Q: What surface does this nanobody cover on NblA, the phycobilisome degradation protein of cyanobacteria?

The target is: MTDNPSTLRMEQQFRLKMLGDAVKGASHEQLEELFLEASRQLMLKDNWIHQMFRECHFSGFPGLKKST

The starting nanobody is: QVQLVESGGGLVQAGDSLRLSCAASGRTSDTYSMAWFRQAPGKEREFVAAIFLLLSVTYYADSVRGRFTISKDNAKNTVNLRMNSLKSEDTAIYYCAALGEFLLPPSVNEEEYDYWGQGTQVTVSS

Modelled complex:
Amino acid sequence: MTDNPSTLRMEQQFRLKMLGDAVKGASHEQLEELFLEASRQLMLKDNWIHQMFRECHFSGFPGLKKST
Amino acid sequence: QVQLVESGGGLVQAGDSLRLSCAASGRTSDTYSMAWFRQAPGKEREFVAAIFLLLSVTYYADSVRGRFTISKDNAKNTVNLRMNSLKSEDTAIYYCAALGEFLLPPSVNEEEYDYWGQGTQVTVSS
Repeated sequence: MTDNPSTLRMEQQFRLKMLGDAVKGASHEQLEELFLEASRQLMLKDNWIHQMFRECHFSGFPGLKKST
Repeated sequence: QVQLVESGGGLVQAGDSLRLSCAASGRTSDTYSMAWFRQAPGKEREFVAAIFLLLSVTYYADSVRGRFTISKDNAKNTVNLRMNSLKSEDTAIYYCAALGEFLLPPSVNEEEYDYWGQGTQVTVSS
């Protein structure tokens, strides 16, 4: 079985289904909050990916800071 | 990092009620699910109840459904477990656990949780 980053693993698919069930009873205000928080988390992940990419370019290892 | 501290355990008699609290400190803004697990003597740790904090959706093990209630208290930054109609088989160390990652709903699998408290003892005598 190949780990494909373009598809969800079985465990992730189950977690997404649980989230889908959980949101069915949510109010409009709760869904707005969830959407904004999900958007915030995506932006933070984008920031982390950019930082990792910069550090890989300079040092070849994620997590190291640029020293210049 | 999130630090969890359980409180409210003790010795009670069968049929009594007890309220456990889990106080969270540290960077709790990234904590989206919290759960209670318990471990009876000589047994593996088992899922009890969980709450998906943003939506306030709750989950219960079948053995406690209808008797236990999990809830959040945002003013105190705590999650509570109200245990009614306690039985001797509810005797265990109760642990609070939290998921610190990205909008994930709770899991019954203890290996999914990033943060754990030290536990609080609940003893139910007949």

A: It covers a mostly helical surface where the target's nonpolar Met18, Leu19, Ala22, Val23, Leu34 and Ala38 lie among the polar Arg15, Gln30, Glu33, Glu37 and Gln41. Numbering is sequential along each chain, with no antibody scheme. All structures and outcomes here are computed, and none is measured.

Q: With the starting nanobody as the baseline, what does L54I in CDR2 do?

A: Predicted binding stays about the same, so the change is not kept. The binder's Leu54 rests against the target's Glu33 and Glu37, and isoleucine, equally large and nonpolar, does so too while also reaching Leu34.

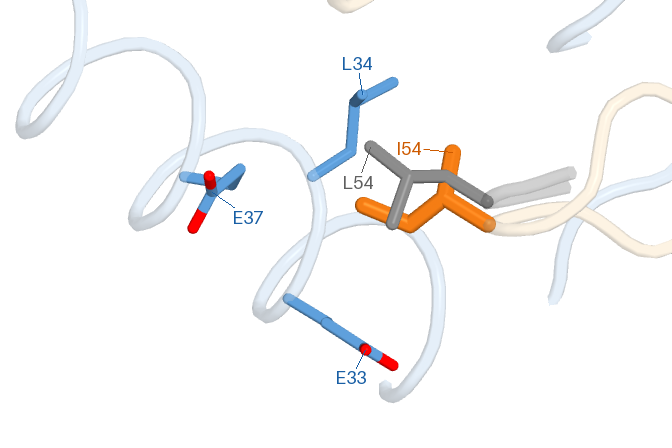
L54I beside the target's Glu33, Leu34 and Glu37, with the old side chain gray, the new one orange and target residues blue. Dashes in these pictures mark polar contacts in a single prediction; the discussion ignores those that don't recur across predictions.

Q: What about L55F in CDR2 with L104I in CDR3?

A: The pair is predicted to diminish binding. The binder's Leu55 sits against the target's Ala22, Val23 and Gln30, with a backbone hydrogen bond to Gln30, while Leu104 meets Arg15. The mutant cannot be placed reliably, so neither change can be singled out.

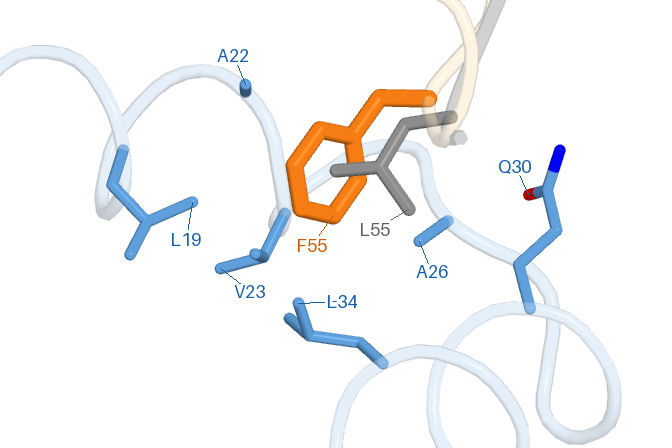
L55F with the target's Ala22, Val23 and Gln30.

Q: And L55H with L104E?

A: This mutant is less likely to bind, by the model. Its placement is uncertain too. Glutamate might seem a partner for the target's Arg15, but making both leucines polar may cost too much nonpolar contact.

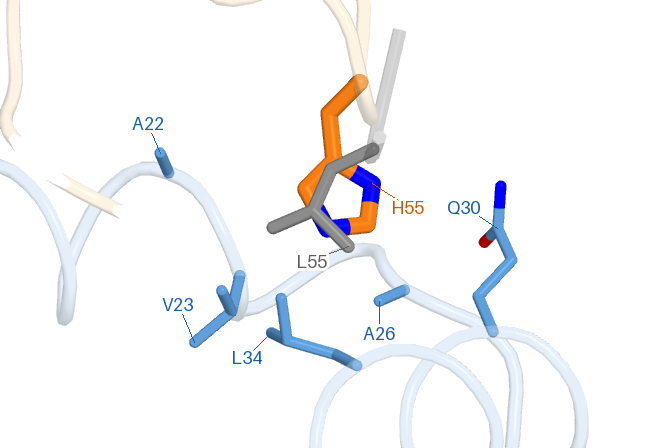
L55H near the target's Ala22, Val23 and Gln30.

Q: How does F52W in CDR2 fare?

A: It is predicted to impair binding. The binder's Phe52 lies on the target's Leu19 and Ala22, and no dependable arrangement emerges with tryptophan. The larger ring may be hard to accommodate.

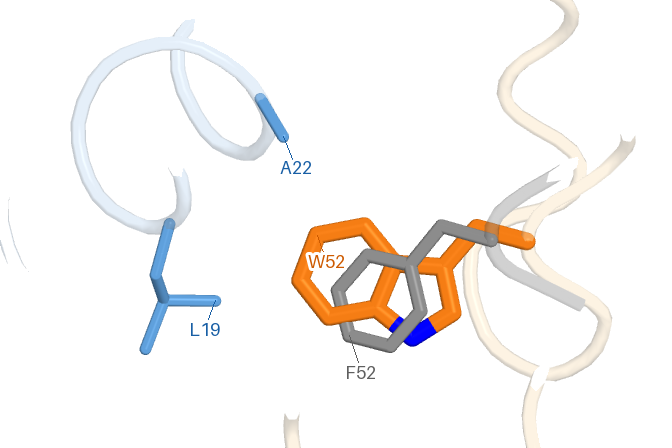
F52W with the target's Leu19 and Ala22.

Q: What happens with F102L and S107P, both in CDR3?

A: Together they are predicted to boost binding, and this mutant becomes the baseline. The binder's Phe102 touches the target's Lys45, whereas Leu102 settles on Leu34 and Ala38, a natural nonpolar match. Leu103 leaves those residues for Arg15, Phe52 trades Leu19 for Leu34, and Leu54 also gains Leu34. Pro107, like the serine, only grazes Arg15, though it may stiffen the loop. The credit cannot be divided.

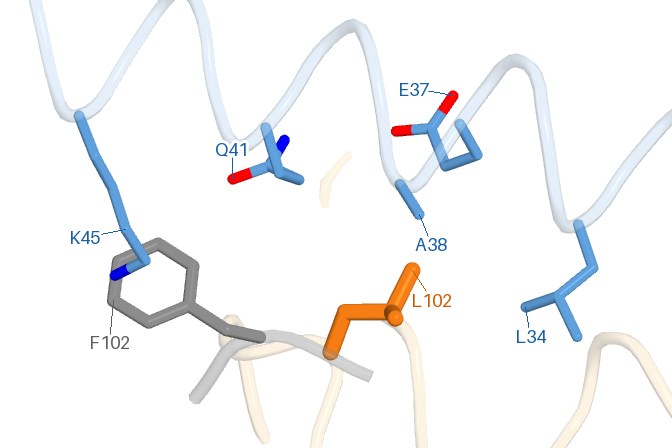
F102L among the target's Leu34, Ala38 and Lys45.

Q: What about S29W in CDR1 with L54H?

A: They are predicted to diminish binding sharply. The binder's Ser29 has no consistent contact, while Leu54 lies against the target's Glu33, Leu34 and Glu37. No reliable complex emerges. A polar ring may suit Leu34 poorly, but the tryptophan could also be responsible.

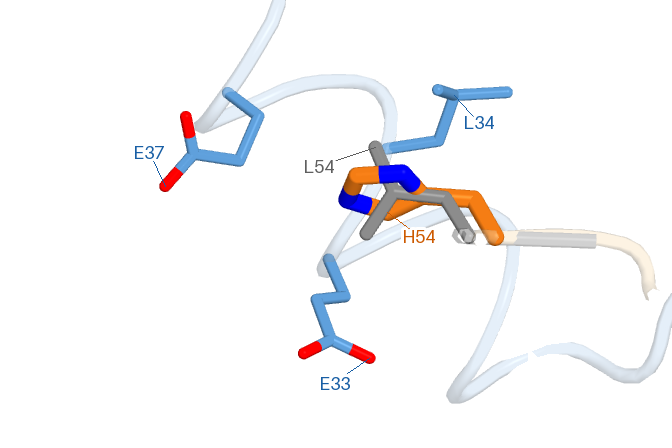
L54H beside the target's Glu33, Leu34 and Glu37.

Q: And Y32W in CDR1 with L102F?

A: By the model, this mutant is far less likely to bind. The binder's Tyr32 hydrogen-bonds to the target's Glu37 and Gln41, and Leu102 covers Leu34 and Ala38. The mutant's position is unresolved, but enlarging both side chains may crowd this stretch of helix.

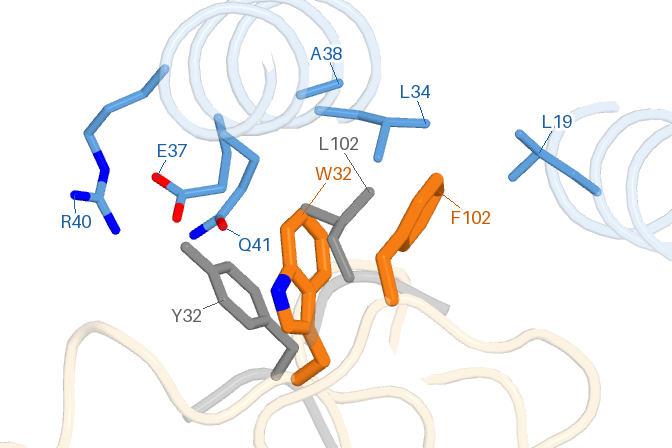
Y32W and L102F with the target's Leu34, Glu37, Ala38 and Gln41.

Q: What does L54I do alongside S56D in CDR2?

A: The combination is predicted to improve binding, and both changes enter the baseline. Ile54 keeps the leucine's contacts with the target's Glu33, Leu34 and Glu37. Where the binder's Ser56 has no lasting contact, Asp56 hydrogen-bonds to the amide-bearing Gln30. L54I alone is neutral on the starting nanobody, which points toward the aspartate, although the background differs.

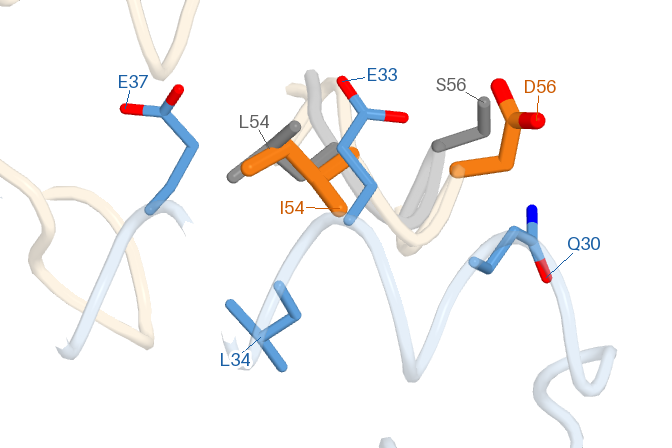
L54I and S56D near the target's Gln30, Glu33, Leu34 and Glu37.

Q: How about F52W with P105H in CDR3?

A: The pair is predicted to impair binding severely. The binder's Pro105 nestles against the target's Phe14, Arg15 and Met18, with a backbone hydrogen bond to Arg15. Histidine retains only the packing against Arg15, and Leu104 loses Leu19. Trp52 adds Leu19 and Ala22 to its Leu34 contact, but it is unfavorable alone in the starting nanobody, so both changes may contribute.

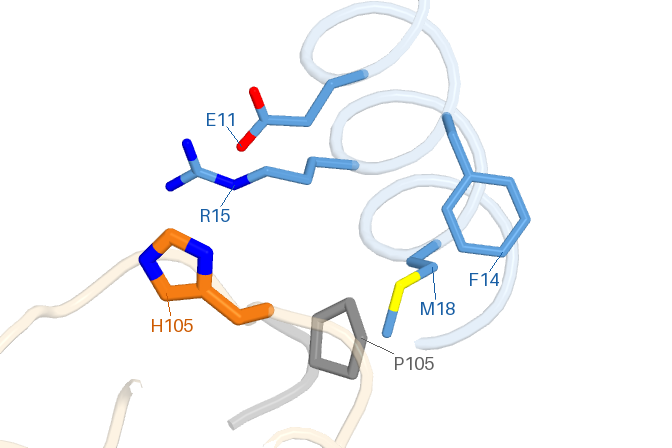
P105H with the target's Phe14, Arg15 and Met18.

Q: What does D56T do?

A: It leaves predicted binding essentially unchanged, and Asp56 stays. Threonine also hydrogen-bonds to the target's Gln30, suggesting that a small polar group serves here without a negative charge.

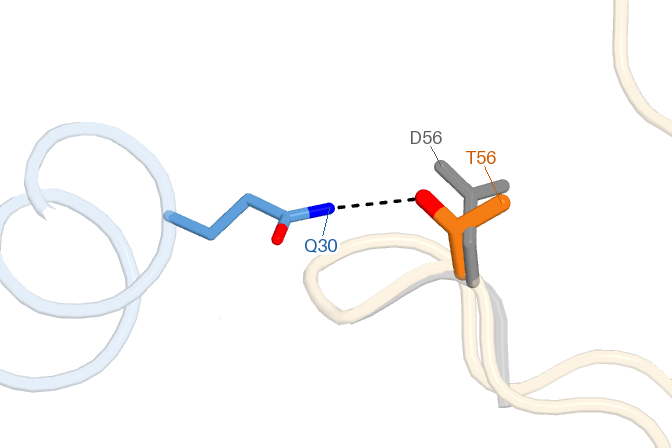
D56T beside the target's Gln30.

Q: And D30Y in CDR1 with P105S?

A: This mutant is much less likely to bind, by the model. The binder's Asp30 forms a salt bridge with the target's Arg40, whereas tyrosine only brushes Arg40 and Gln41. Ser105 keeps Met18 but gives up Phe14 and Arg15, and neighboring Leu104 loses Met18 and its own backbone bond to Arg15. Proline's rigidity may hold this loop in shape, though the changes are not separated.

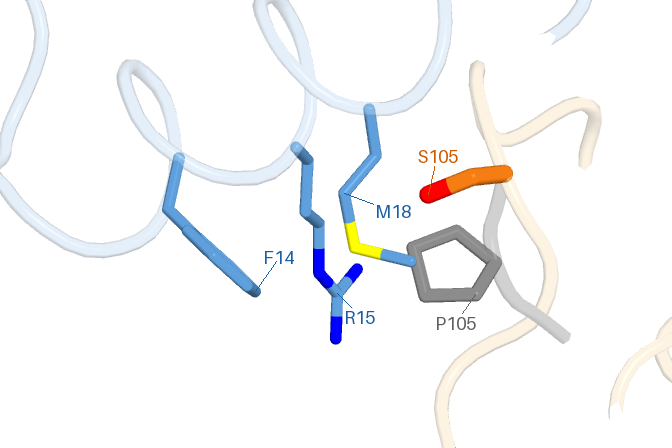
P105S near the target's Phe14, Arg15 and Met18.

Q: What about Y32L?

A: Predicted binding holds about level, and Tyr32 remains. Leucine still leans on the target's Glu37 but cannot make tyrosine's hydrogen bonds to Glu37, Arg40 and Gln41. New backbone bonds may compensate, from the binder's Ile54 to Gln30 and from Gly100 and Leu102 to Gln41.

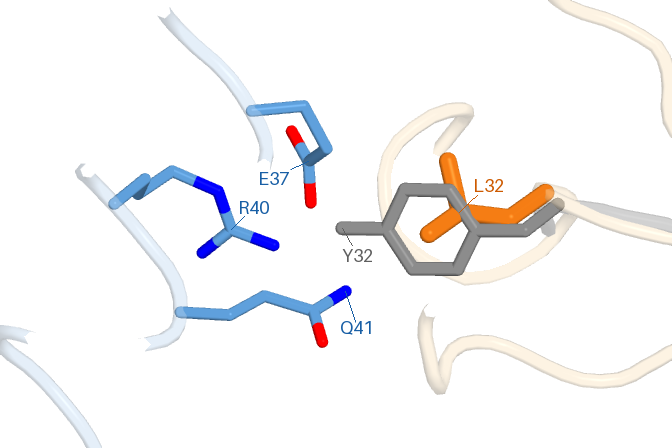
Y32L with the target's Glu37, Arg40 and Gln41.

Q: How does L55F fare with L104W?

A: Together they are predicted to diminish binding greatly. In the baseline, the binder's Leu55 touches the target's Ala22 and Leu34, while Leu104 covers Met18 and Leu19 and bonds to Arg15 through its backbone. The mutant has no trustworthy placement. Either ring, or the pair, may be too bulky.

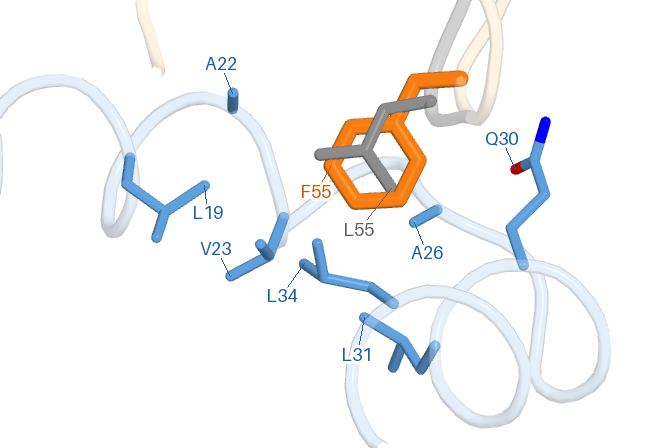
L55F among the target's Ala22, Gln30 and Leu34.

Q: And I54R with P105V?

A: The model makes this mutant far less likely to bind. It also gives no clear arrangement. Arginine could in principle pair with the target's Glu33 or Glu37, but it puts a charge beside Leu34, and valine removes the proline ring that meets Phe14, Arg15 and Met18. Either could be costly.

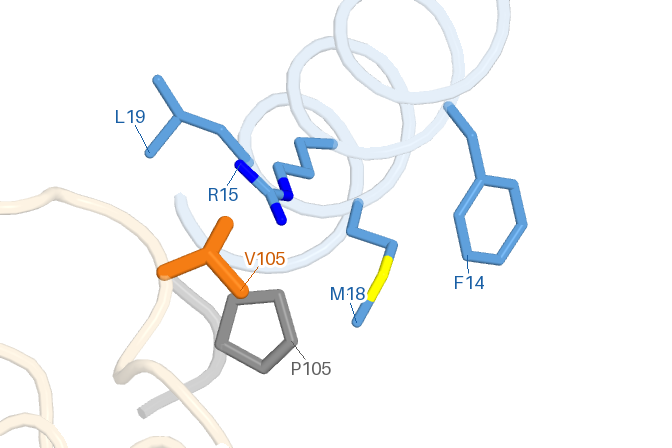
P105V with the target's Phe14, Arg15 and Met18.

Q: What does D30T do?

A: It makes little difference to predicted binding and is not adopted. The salt bridge to the target's Arg40 gives way to glancing contact with Arg40 and Gln41. That bridge therefore looks dispensable, so the drop with D30Y and P105S more plausibly comes from the lost proline or tyrosine's bulk.

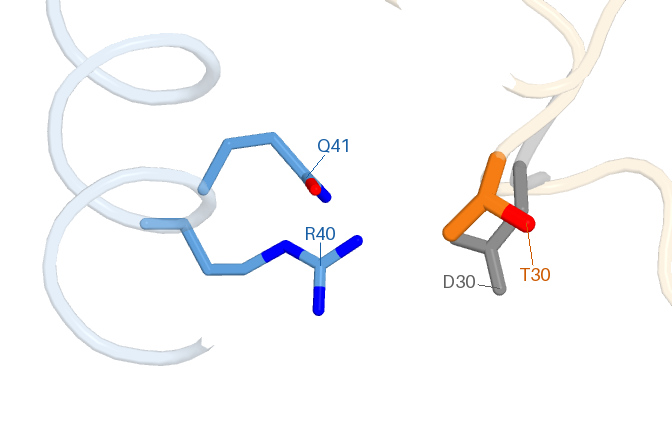
D30T near the target's Arg40 and Gln41.

Q: What about I54Q?

A: This change is predicted to impair binding strongly. Glutamine keeps the target's Leu34 but loses Glu33 and Glu37, and the binder's Leu104 slips off Met18. Despite the acidic neighbors, this site seems to prefer a nonpolar side chain, probably to cover Leu34 and the glutamates' carbon stems.

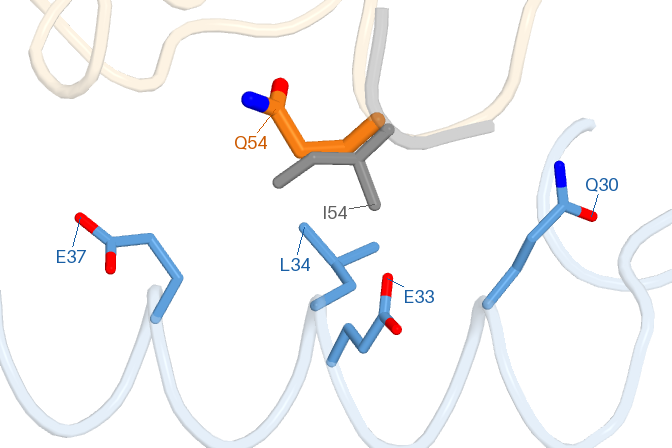
I54Q with the target's Glu33, Leu34 and Glu37.

Q: And L104F?

A: It is predicted to boost binding, making this mutant the baseline. Phenylalanine keeps the backbone bond to the target's Arg15 and the contacts with Met18 and Leu19, and it extends to Ala22. The broader ring likely covers this nonpolar patch more fully. Elsewhere, the binder's Leu55 gives up Ala22 and gains a backbone bond to Gln30, Leu102 gains Gln41, and Pro105 loses Phe14.

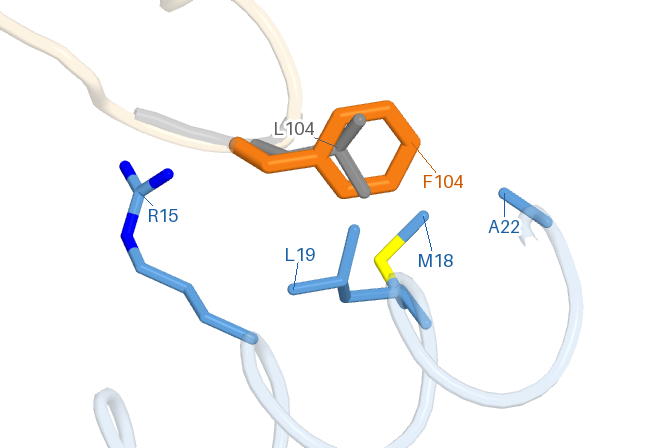
L104F beside the target's Arg15, Met18, Leu19 and Ala22.

Q: What happens with L103I and F104L?

A: This mutant is less likely to bind, by the model, so neither change is kept. Ile103 touches the target's Arg15 just as leucine does. Leu104 holds only Leu19, and both it and the binder's Pro105 lose their backbone bonds to Arg15. Undoing L104F could explain the decline, leaving the isoleucine's share unknown.

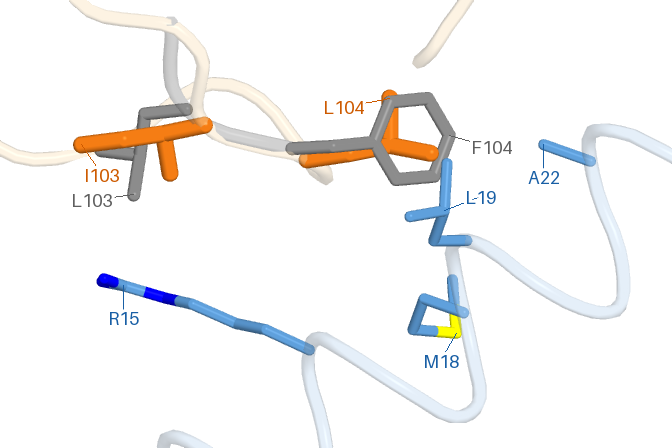
F104L and L103I with the target's Arg15, Met18, Leu19 and Ala22.

Q: Which design comes out best overall?

A: The one carrying L54I, S56D, F102L, L104F and S107P. By the model it is far more likely to bind than the starting nanobody, though its interface is predicted with only moderate confidence.

Its sequence is: QVQLVESGGGLVQAGDSLRLSCAASGRTSDTYSMAWFRQAPGKEREFVAAIFLILDVTYYADSVRGRFTISKDNAKNTVNLRMNSLKSEDTAIYYCAALGELLFPPPVNEEEYDYWGQGTQVTVSS

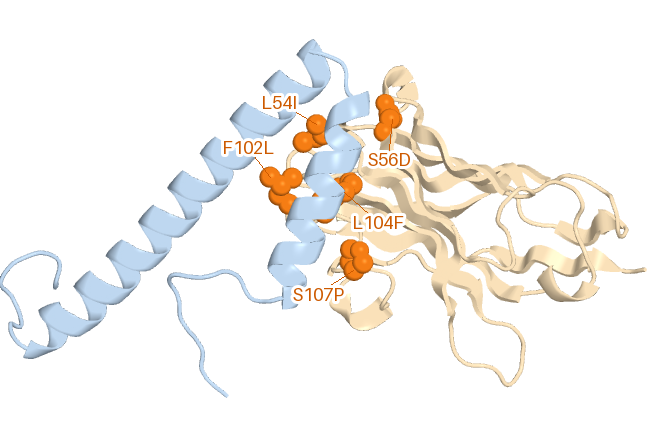
The whole final complex, with the target pale blue, the binder pale orange and side chains that differ from the start as orange spheres.

Q: What does this target want from a binder?

A: The predictions favor nonpolar cover over two patches. At the target's Arg15, Met18, Leu19 and Ala22, they favor phenylalanine at binder position 104 and proline at 105, both with backbone hydrogen bonds to Arg15, and Leu103 alongside. Around the target's Leu34, Glu37 and Ala38, they favor the binder's Phe52, leucine or isoleucine at 54, and leucines at 55 and 102.

The polar contacts look more flexible. Binder position 32 accepts tyrosine or leucine, while 30 and 56 accept aspartate or threonine. A hydrogen bond from 56 to the target's Gln30 may help, although it is not among the final model's contacts.

The predictions disfavor tryptophan at 52 and glutamine at 54. Histidine or arginine at 54, rings at 55 and replacements for Pro105 also fare poorly, but each appears only with a second change, so those warnings are less certain.